The starting design is a 75-residue minibinder with four helices, set against a DUF4364 family protein from a Lachnospiraceae bacterium.

Starting binder: MAERTLEELAEDFRIVIERARRSGYSEEELEAMAKFMARSLRELGELIESGELSPERASSIFSIDELMEYFRAAR

Target, possibly one domain of the full protein: MMASSYLTLYKIIILYLLDRAEIPLSSSQVMRFLLDREYTTFVTFQDALSQLTEQGLVKGEQDTHRTFLLLTPEGKESLTFFLDRLNPEIREQADAYLIQNRMKLRAEAAVRTDYTRRADGSYLAEMKILENGRQTFGLLMEVQTEADAIALCDRFRERNGEIYPYLIGKLMVPDEKV

The predicted pose of the binder on its target:
Amino acid sequence: MMASSYLTLYKIIILYLLDRAEIPLSSSQVMRFLLDREYTTFVTFQDALSQLTEQGLVKGEQDTHRTFLLLTPEGKESLTFFLDRLNPEIREQADAYLIQNRMKLRAEAAVRTDYTRRADGSYLAEMKILENGRQTFGLLMEVQTEADAIALCDRFRERNGEIYPYLIGKLMVPDEKV
Amino acid sequence: MAERTLEELAEDFRIVIERARRSGYSEEELEAMAKFMARSLRELGELIESGELSPERASSIFSIDELMEYFRAAR
């Protein structure tokens, strides 16, 4: 009856990625696949994701700075119904993206940052690394402004690949010279 | 209404660029981000004008933090 019962190609691609992923994907990780391959644009992607969520086909779980996406049972059912509209090349590209980027996707999901405002007006920045859902590393730093807390969290997200190994080397590796 | 929504997104984009600059993004990276954002604002205006996207919906689907994550991953 209504055109609203159809799913556009890029909506079907979104459902497919979430179904094939072994871990929850963030909205940015899904967006990267579609935008890099020009299946849709930034604005249309955001609108599509909003519609899929409102339709109950995708569920968002909010991290402090990211939304992680899960396929609902209704979404899986819808994907099955529309799956034959995804030609094999698109399915191969999606599967390859997930396989070739498995380690990077897990590493991106592993880094968590947040900050909270204290009663005295200062901010406490929290920067963590999780492995398999368990925190294995964390830094806490107090700063005086929200802008500083944001910058600190942003820089940790950029530089944790340098910071974490450096700290491991300094704290856990014995001195060579006895 | 469309003008207000576009102004809100443009402000969010400025905030993202400021955060990226503070994080050490190069001028080349910032310019690429600005071009992406300009294209997105034009598309948004066109979709709202055509009625394909309501201004209310447009204002609720963007997040500064999600944009930062997208650009970070592109590096």

Binder helix 2 and the loop after helix 3 cover the target's hydrophobic Phe42 and Val43, while helix 3 faces target Asp47 and Glu54. Helix 4 passes target Met31 and Thr67, then joins helix 1 beside target Asp154 and Glu158.

All structures and outcomes here are computed, not measured, and real binding may differ. Each round mutates the baseline, the best binder so far, and is compared with it.

## Round 1: Position 40

What does p.Ser40Met do in helix 2?

Prediction: It destabilizes the complex and is dropped. Serine only grazes target Phe42 and Val43, whereas methionine rests against both, but binder Arg72 loses its salt bridge to target Glu158. The larger side chain may nudge the binder out of position.

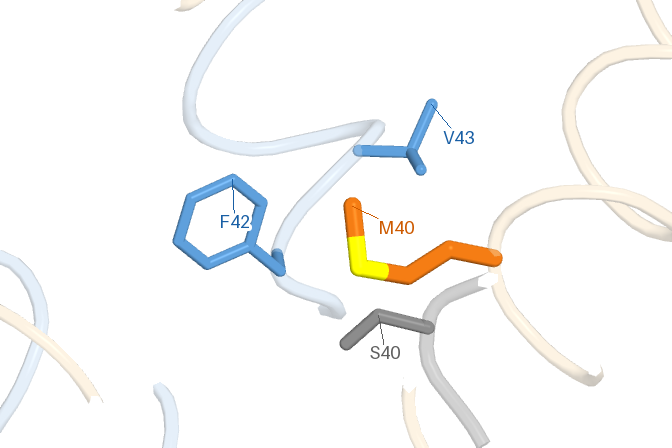
Close-up of p.Ser40Met with target Phe42 and Val43, showing the old side chain in gray, the new in orange and target residues in blue. In every panel, a dashed line is a polar contact in that particular model; the text goes by what most predictions agree on, which may be fewer bonds.

## Round 2: Position 72

How does the charge reversal p.Arg72Glu fare in helix 4?

Prediction: It brings a loss, so arginine stays. Arg72 pairs with target Asp154 and Glu158, despite lying near the positive target Arg157. Glutamate holds no lasting contact, probably because the two acids repel it. Binder Arg19 and Arg22 also lose contacts in this region.

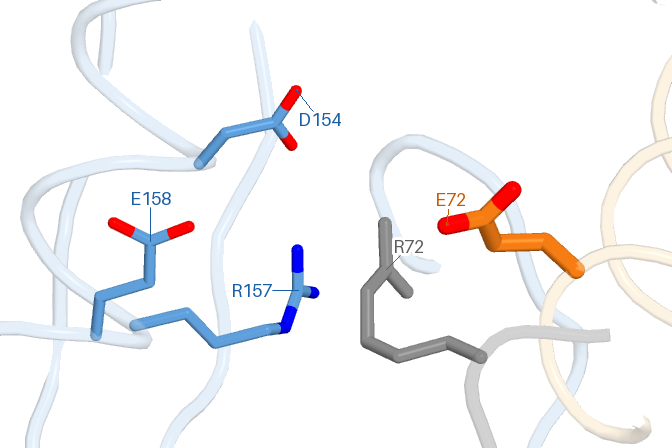
The p.Arg72Glu site with target Asp154, Arg157 and Glu158.

## Round 3: Position 57

What follows from p.Arg57Glu in helix 3?

Prediction: A large loss is expected, and the baseline stands. Arginine forms salt bridges with target Asp47 and Glu54 and a hydrogen bond with target Ser50. The mutant cannot be placed reliably. Losing these bonds and facing like charges may be more than this baseline can absorb.

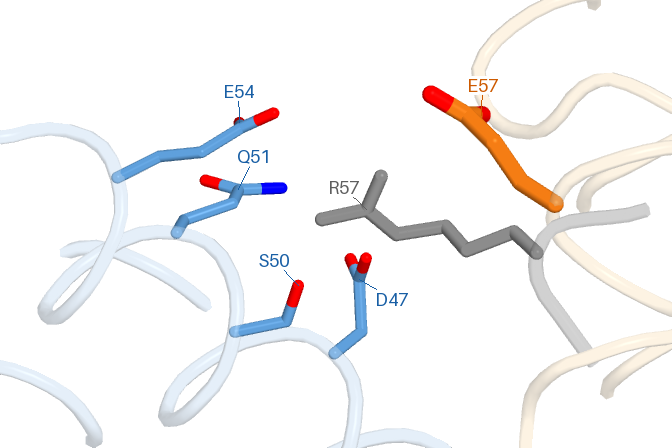
The p.Arg57Glu site with target Asp47, Ser50, Gln51 and Glu54.

## Round 4: Position 25

What happens with p.Tyr25Phe, in the loop after helix 1?

Prediction: Stability is essentially unchanged, and tyrosine is retained. Removing the hydroxyl removes a hydrogen bond to target Glu158, and phenylalanine has no persistent contact. That bond appears to contribute little.

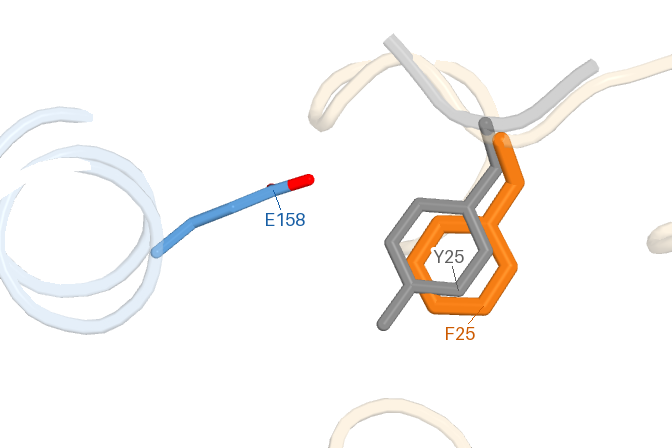
The p.Tyr25Phe site with target Glu158.

## Round 5: Positions 40 and 57

How does p.Ser40Leu/p.Arg57Asp fare across helices 2 and 3?

Prediction: The pair strongly destabilizes the complex and is discarded. Leucine adds bulk beside target Phe42 and Val43, while aspartate puts an acid where arginine pairs with target Asp47 and Glu54. Either could be responsible, and no dependable bound structure emerges to show the new contacts.

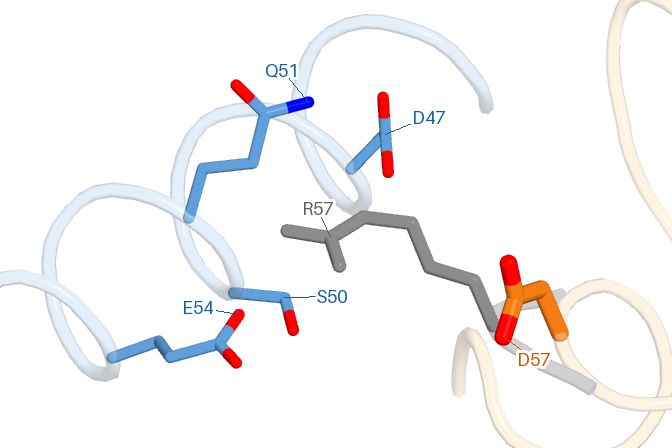
The p.Arg57Asp site with target Asp47, Ser50, Gln51 and Glu54.

## Round 6: Positions 61 and 69

What does p.Ile61Leu/p.Glu69Asp do, in the loop after helix 3 and in helix 4?

Prediction: The pair stabilizes the complex and enters the baseline. Leu61 lies against target Gln46 and Asp47, as isoleucine does. The shorter Asp69 trades a salt bridge with target Arg157 for one with target Arg66 and also touches target Ser28. Binder Glu66 loses its hydrogen bond to target Ser27. The new charge pairing may suit the site better, but neither mutation is tested alone.

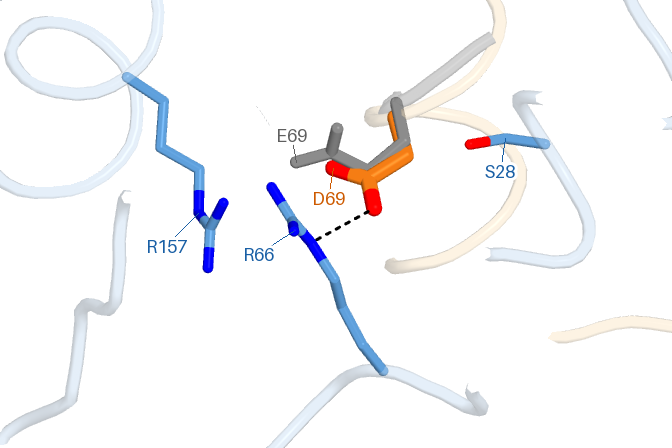
The p.Glu69Asp site with target Ser28, Arg66 and Arg157.

## Round 7: Positions 61 and 67

What comes of p.Leu61Ile/p.Leu67Arg, in the same loop and helix?

Prediction: The result is a large loss, so both leucines stay. Ile61 still meets target Gln46 and Asp47, and Arg67 still meets target Phe42. However, binder Phe62 leaves target Gln46, and contacts with target Glu158 thin out. A charge against the hydrophobic phenyl ring is plausibly costly, though its effect cannot be separated from the reversion at 61.

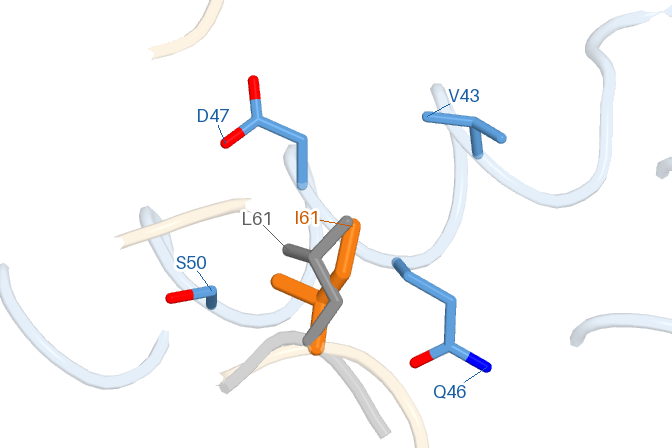
The p.Leu61Ile site with target Val43, Gln46, Asp47 and Ser50.

## Round 8: Position 40

What does p.Ser40Leu do by itself?

Prediction: It sharply destabilizes the complex, and serine remains. Leucine turns a glancing contact with target Phe42 into a full one, but binder Glu43 loses its hydrogen bond to target Thr44, and binder Arg57 its salt bridge to target Glu54. As with methionine, added bulk seems to disturb polar contacts elsewhere.

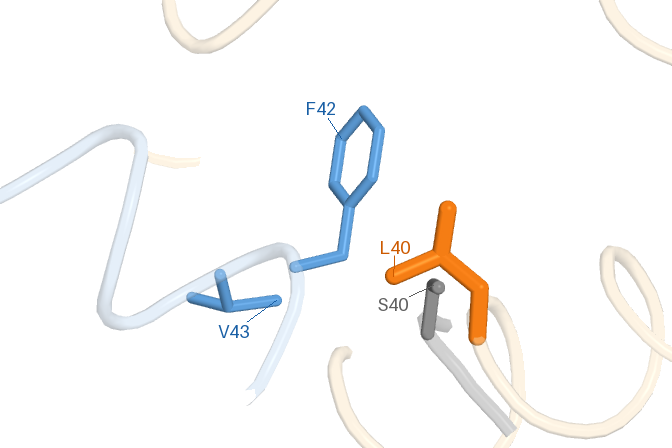
The p.Ser40Leu site with target Phe42 and Val43.

## Round 9: Positions 25 and 36

How does p.Tyr25Met/p.Phe36Arg fare, in the first loop and helix 2?

Prediction: It gives a large loss and is set aside. In the baseline, Tyr25 bonds to target Glu158 and Phe36 nestles against target Leu35 and Phe42. The mutant has no reliable placement. Removing either ring, or bringing a charge to the hydrophobic patch, could account for this.

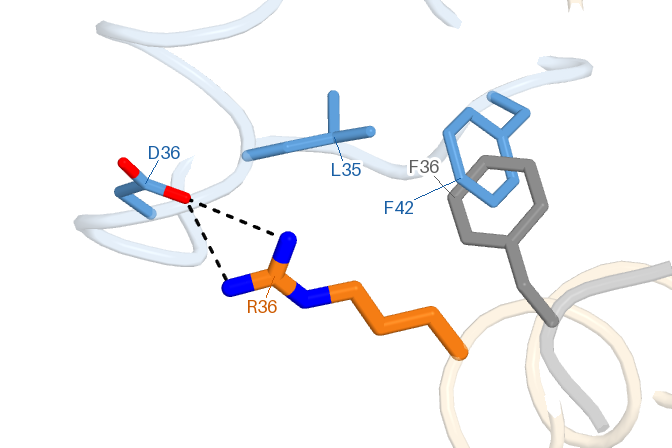
The p.Phe36Arg site with target Leu35, Asp36 and Phe42.

## Round 10: Position 43

What is the effect of p.Glu43Leu in helix 2?

Prediction: The complex is greatly destabilized, so glutamate is kept. It hydrogen-bonds to target Thr41 and Thr44 while lying against target Val43. Leucine cannot accept bonds from the threonine hydroxyls, which may be why the mutant's position on the target is uncertain.

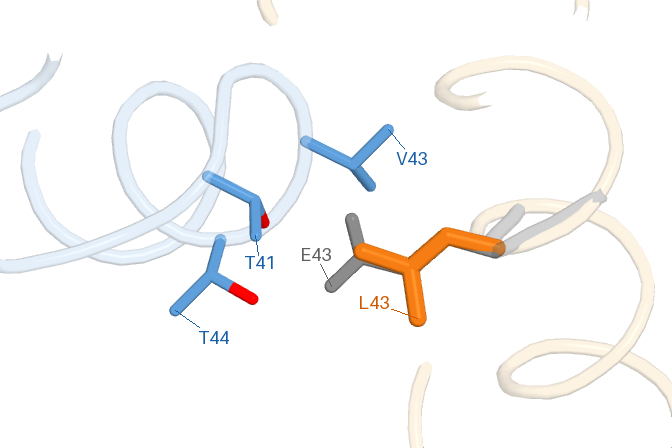
The p.Glu43Leu variant laid onto the earlier design's pose, with target Thr41, Val43 and Thr44.

## Round 11: Position 66

What follows from p.Glu66Asp in helix 4?

Prediction: A gain is expected, and this becomes the baseline. Glutamate already hydrogen-bonds to target Thr67. Aspartate keeps that bond, adds one to the threonine's backbone and fits against the residue, suggesting that the shorter acid matches the spacing better. Nearby, binder Tyr70 shifts its packing from target Leu35 to Ser28.

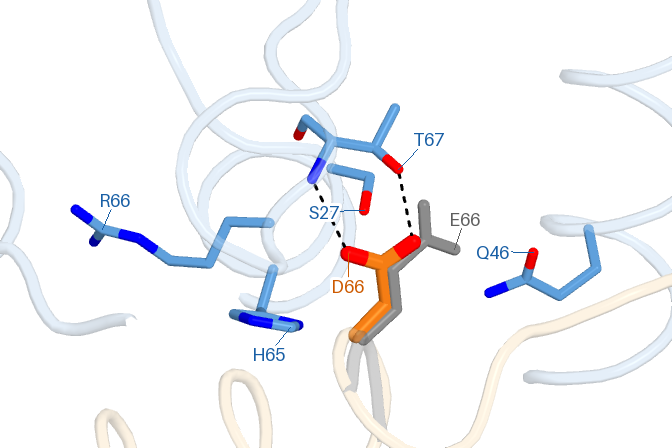
The p.Glu66Asp site with target Ser27, Gln46, His65, Arg66 and Thr67.

## Round 12: Position 57

What does p.Arg57Glu do on the current baseline?

Prediction: It makes no appreciable difference, and arginine stays. The bonds to target Asp47, Ser50 and Glu54 disappear, and glutamate finds no regular partner. The same mutation gives a large predicted loss in round 3, so local contacts alone do not explain the outcome. The changes at binder positions 61, 66 and 69 may make the complex less dependent on this arginine.

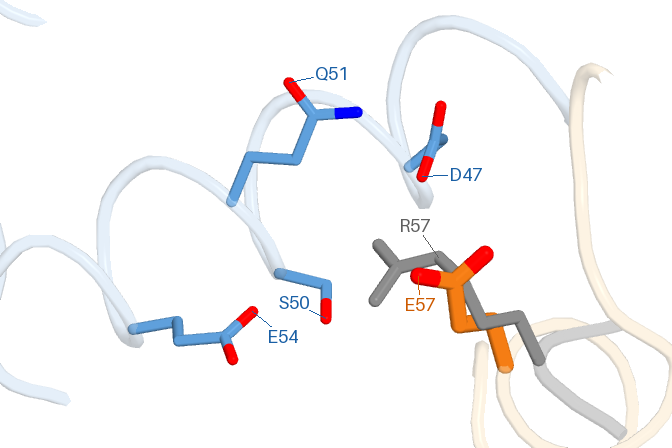
The p.Arg57Glu site with target Asp47, Ser50, Gln51 and Glu54.

## Round 13: Positions 13 and 70

How does p.Phe13Ala/p.Tyr70Asn fare across helices 1 and 4?

Prediction: The pair strongly destabilizes the complex and is dropped. Alanine gives up phenylalanine's contact with target Phe42. Tyrosine spans target Ser28, Met31 and Arg32, whereas asparagine touches Met31 and hydrogen-bonds to Arg32. Binder Asp66 also loses its bonds to target Thr67. Both rings may help seat the binder, but their shares are unknown.

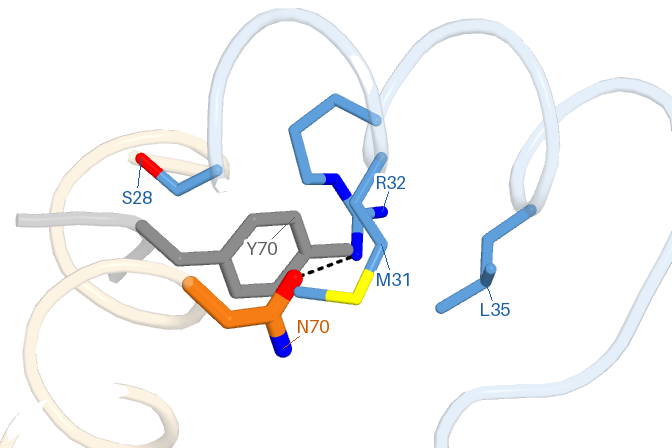
The p.Tyr70Asn site with target Ser28, Met31, Arg32 and Leu35.

## Round 14: Position 25

What happens with p.Tyr25Ser in the first loop?

Prediction: There is a loss, leaving the baseline as it is. Serine keeps neither the packing nor the hydrogen bond with target Glu158, and binder Arg19 and Arg22 lose contacts with target Ile150, Asp154 and Arg155. Since phenylalanine is tolerated in round 4, the ring seems to matter more than the hydroxyl, perhaps by bracing helix 1.

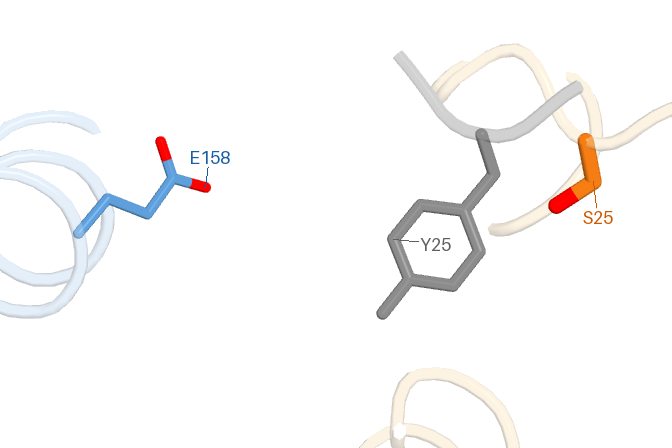
The p.Tyr25Ser site with target Glu158.

## Round 15: Positions 23 and 40

What comes of p.Ser23Glu/p.Ser40Ala in helices 1 and 2?

Prediction: The complex is destabilized, and neither mutation is kept. Ser23 skims target Asp154, Arg155 and Glu158, while glutamate makes no sustained contact. Ala40 settles against target Phe42, but binder Phe13 leaves that ring, and binder Arg19 loses its salt bridge to target Asp154. Repulsion from the target's acids or altered packing around the ring could each contribute.

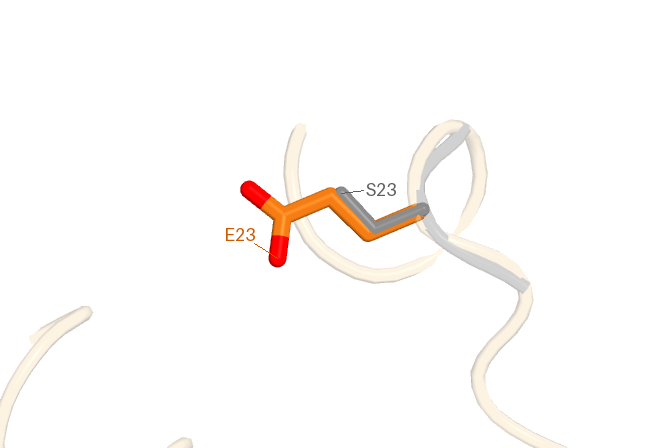
The p.Ser23Glu site, with the old binder laid onto the new pose and no target residue near enough to draw.

## Round 16: Positions 19 and 70

What is the effect of p.Arg19Tyr/p.Tyr70Gln in helices 1 and 4?

Prediction: The loss is large, and the baseline holds. Tyrosine at 19 cannot reproduce arginine's salt bridge to target Asp154, and glutamine at 70 lacks the ring that covers target Met31 and its neighbors. Either change may matter, but the modelled arrangement is too uncertain to reveal new contacts.

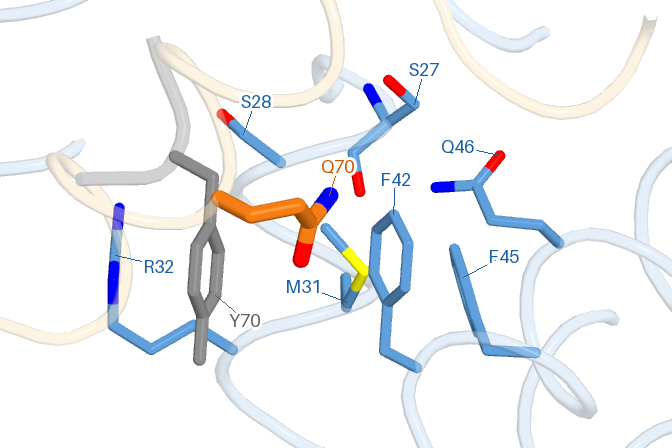
The p.Tyr70Gln site, with the variant laid onto the earlier design's pose, among target residues including Ser28, Met31, Arg32 and Phe42.

## Round 17: Positions 13 and 75

How does p.Phe13Met/p.Arg75Lys fare, in helix 1 and at the C-terminus?

Prediction: It destabilizes the complex and is not carried forward. Methionine loses phenylalanine's contact with target Phe42. Lysine preserves arginine's salt bridge to target Glu158 but no longer packs against it. Shape may count even where hydrophobicity or charge is conserved, although neither mutation is isolated.

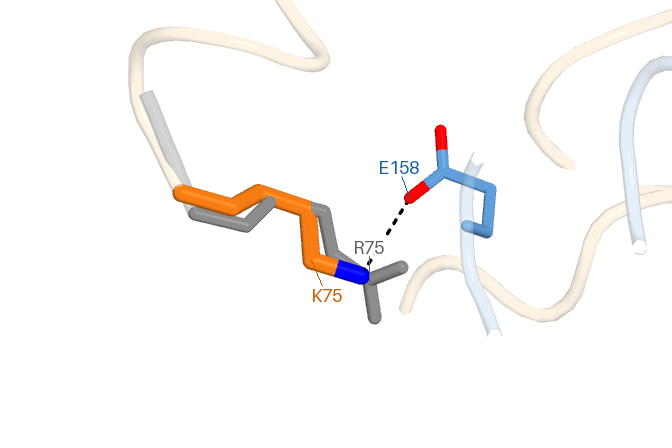
The p.Arg75Lys site with target Glu158.

## The resulting design

The best design overall is p.Ile61Leu/p.Glu66Asp/p.Glu69Asp, from rounds 6 and 11. It is a predicted gain over the start, with a confidently modelled interface.

Final binder: MAERTLEELAEDFRIVIERARRSGYSEEELEAMAKFMARSLRELGELIESGELSPERASSLFSIDDLMDYFRAAR

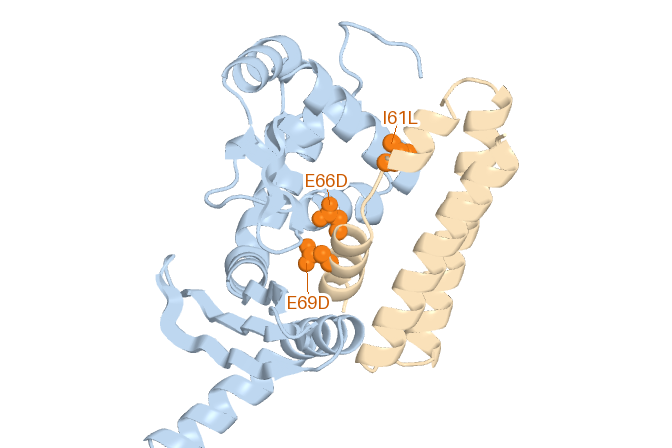
The whole final complex, with the target in pale blue, the binder in pale orange and side chains that differ from the start as orange spheres.

The predictions favor a hydrophobic surround for target Phe42, supplied by binder Phe13, Phe36, Phe62 and Leu67, with binder Tyr70 over target Met31. Support for these comes from contacts and paired mutations. Single mutations argue more directly for binder Glu43 beside target Thr41 and Thr44, binder Arg72 beside target Asp154 and Glu158, and an aromatic ring at binder position 25.

They also favor short acids on helix 4: Asp66 facing target Thr67, and Asp69, introduced together with loop residue Leu61, facing target Ser28 and Arg66. Binder Arg57 complements target Asp47 and Glu54, though its importance depends on the rest of the interface.

The changes they disfavor in the binder are bulk at position 40, a hydrophobic replacement at 43, an acid at 72 and, less certainly, charges facing target Phe42. Extra packing at one position can be a predicted loss when it comes at the expense of polar contacts elsewhere.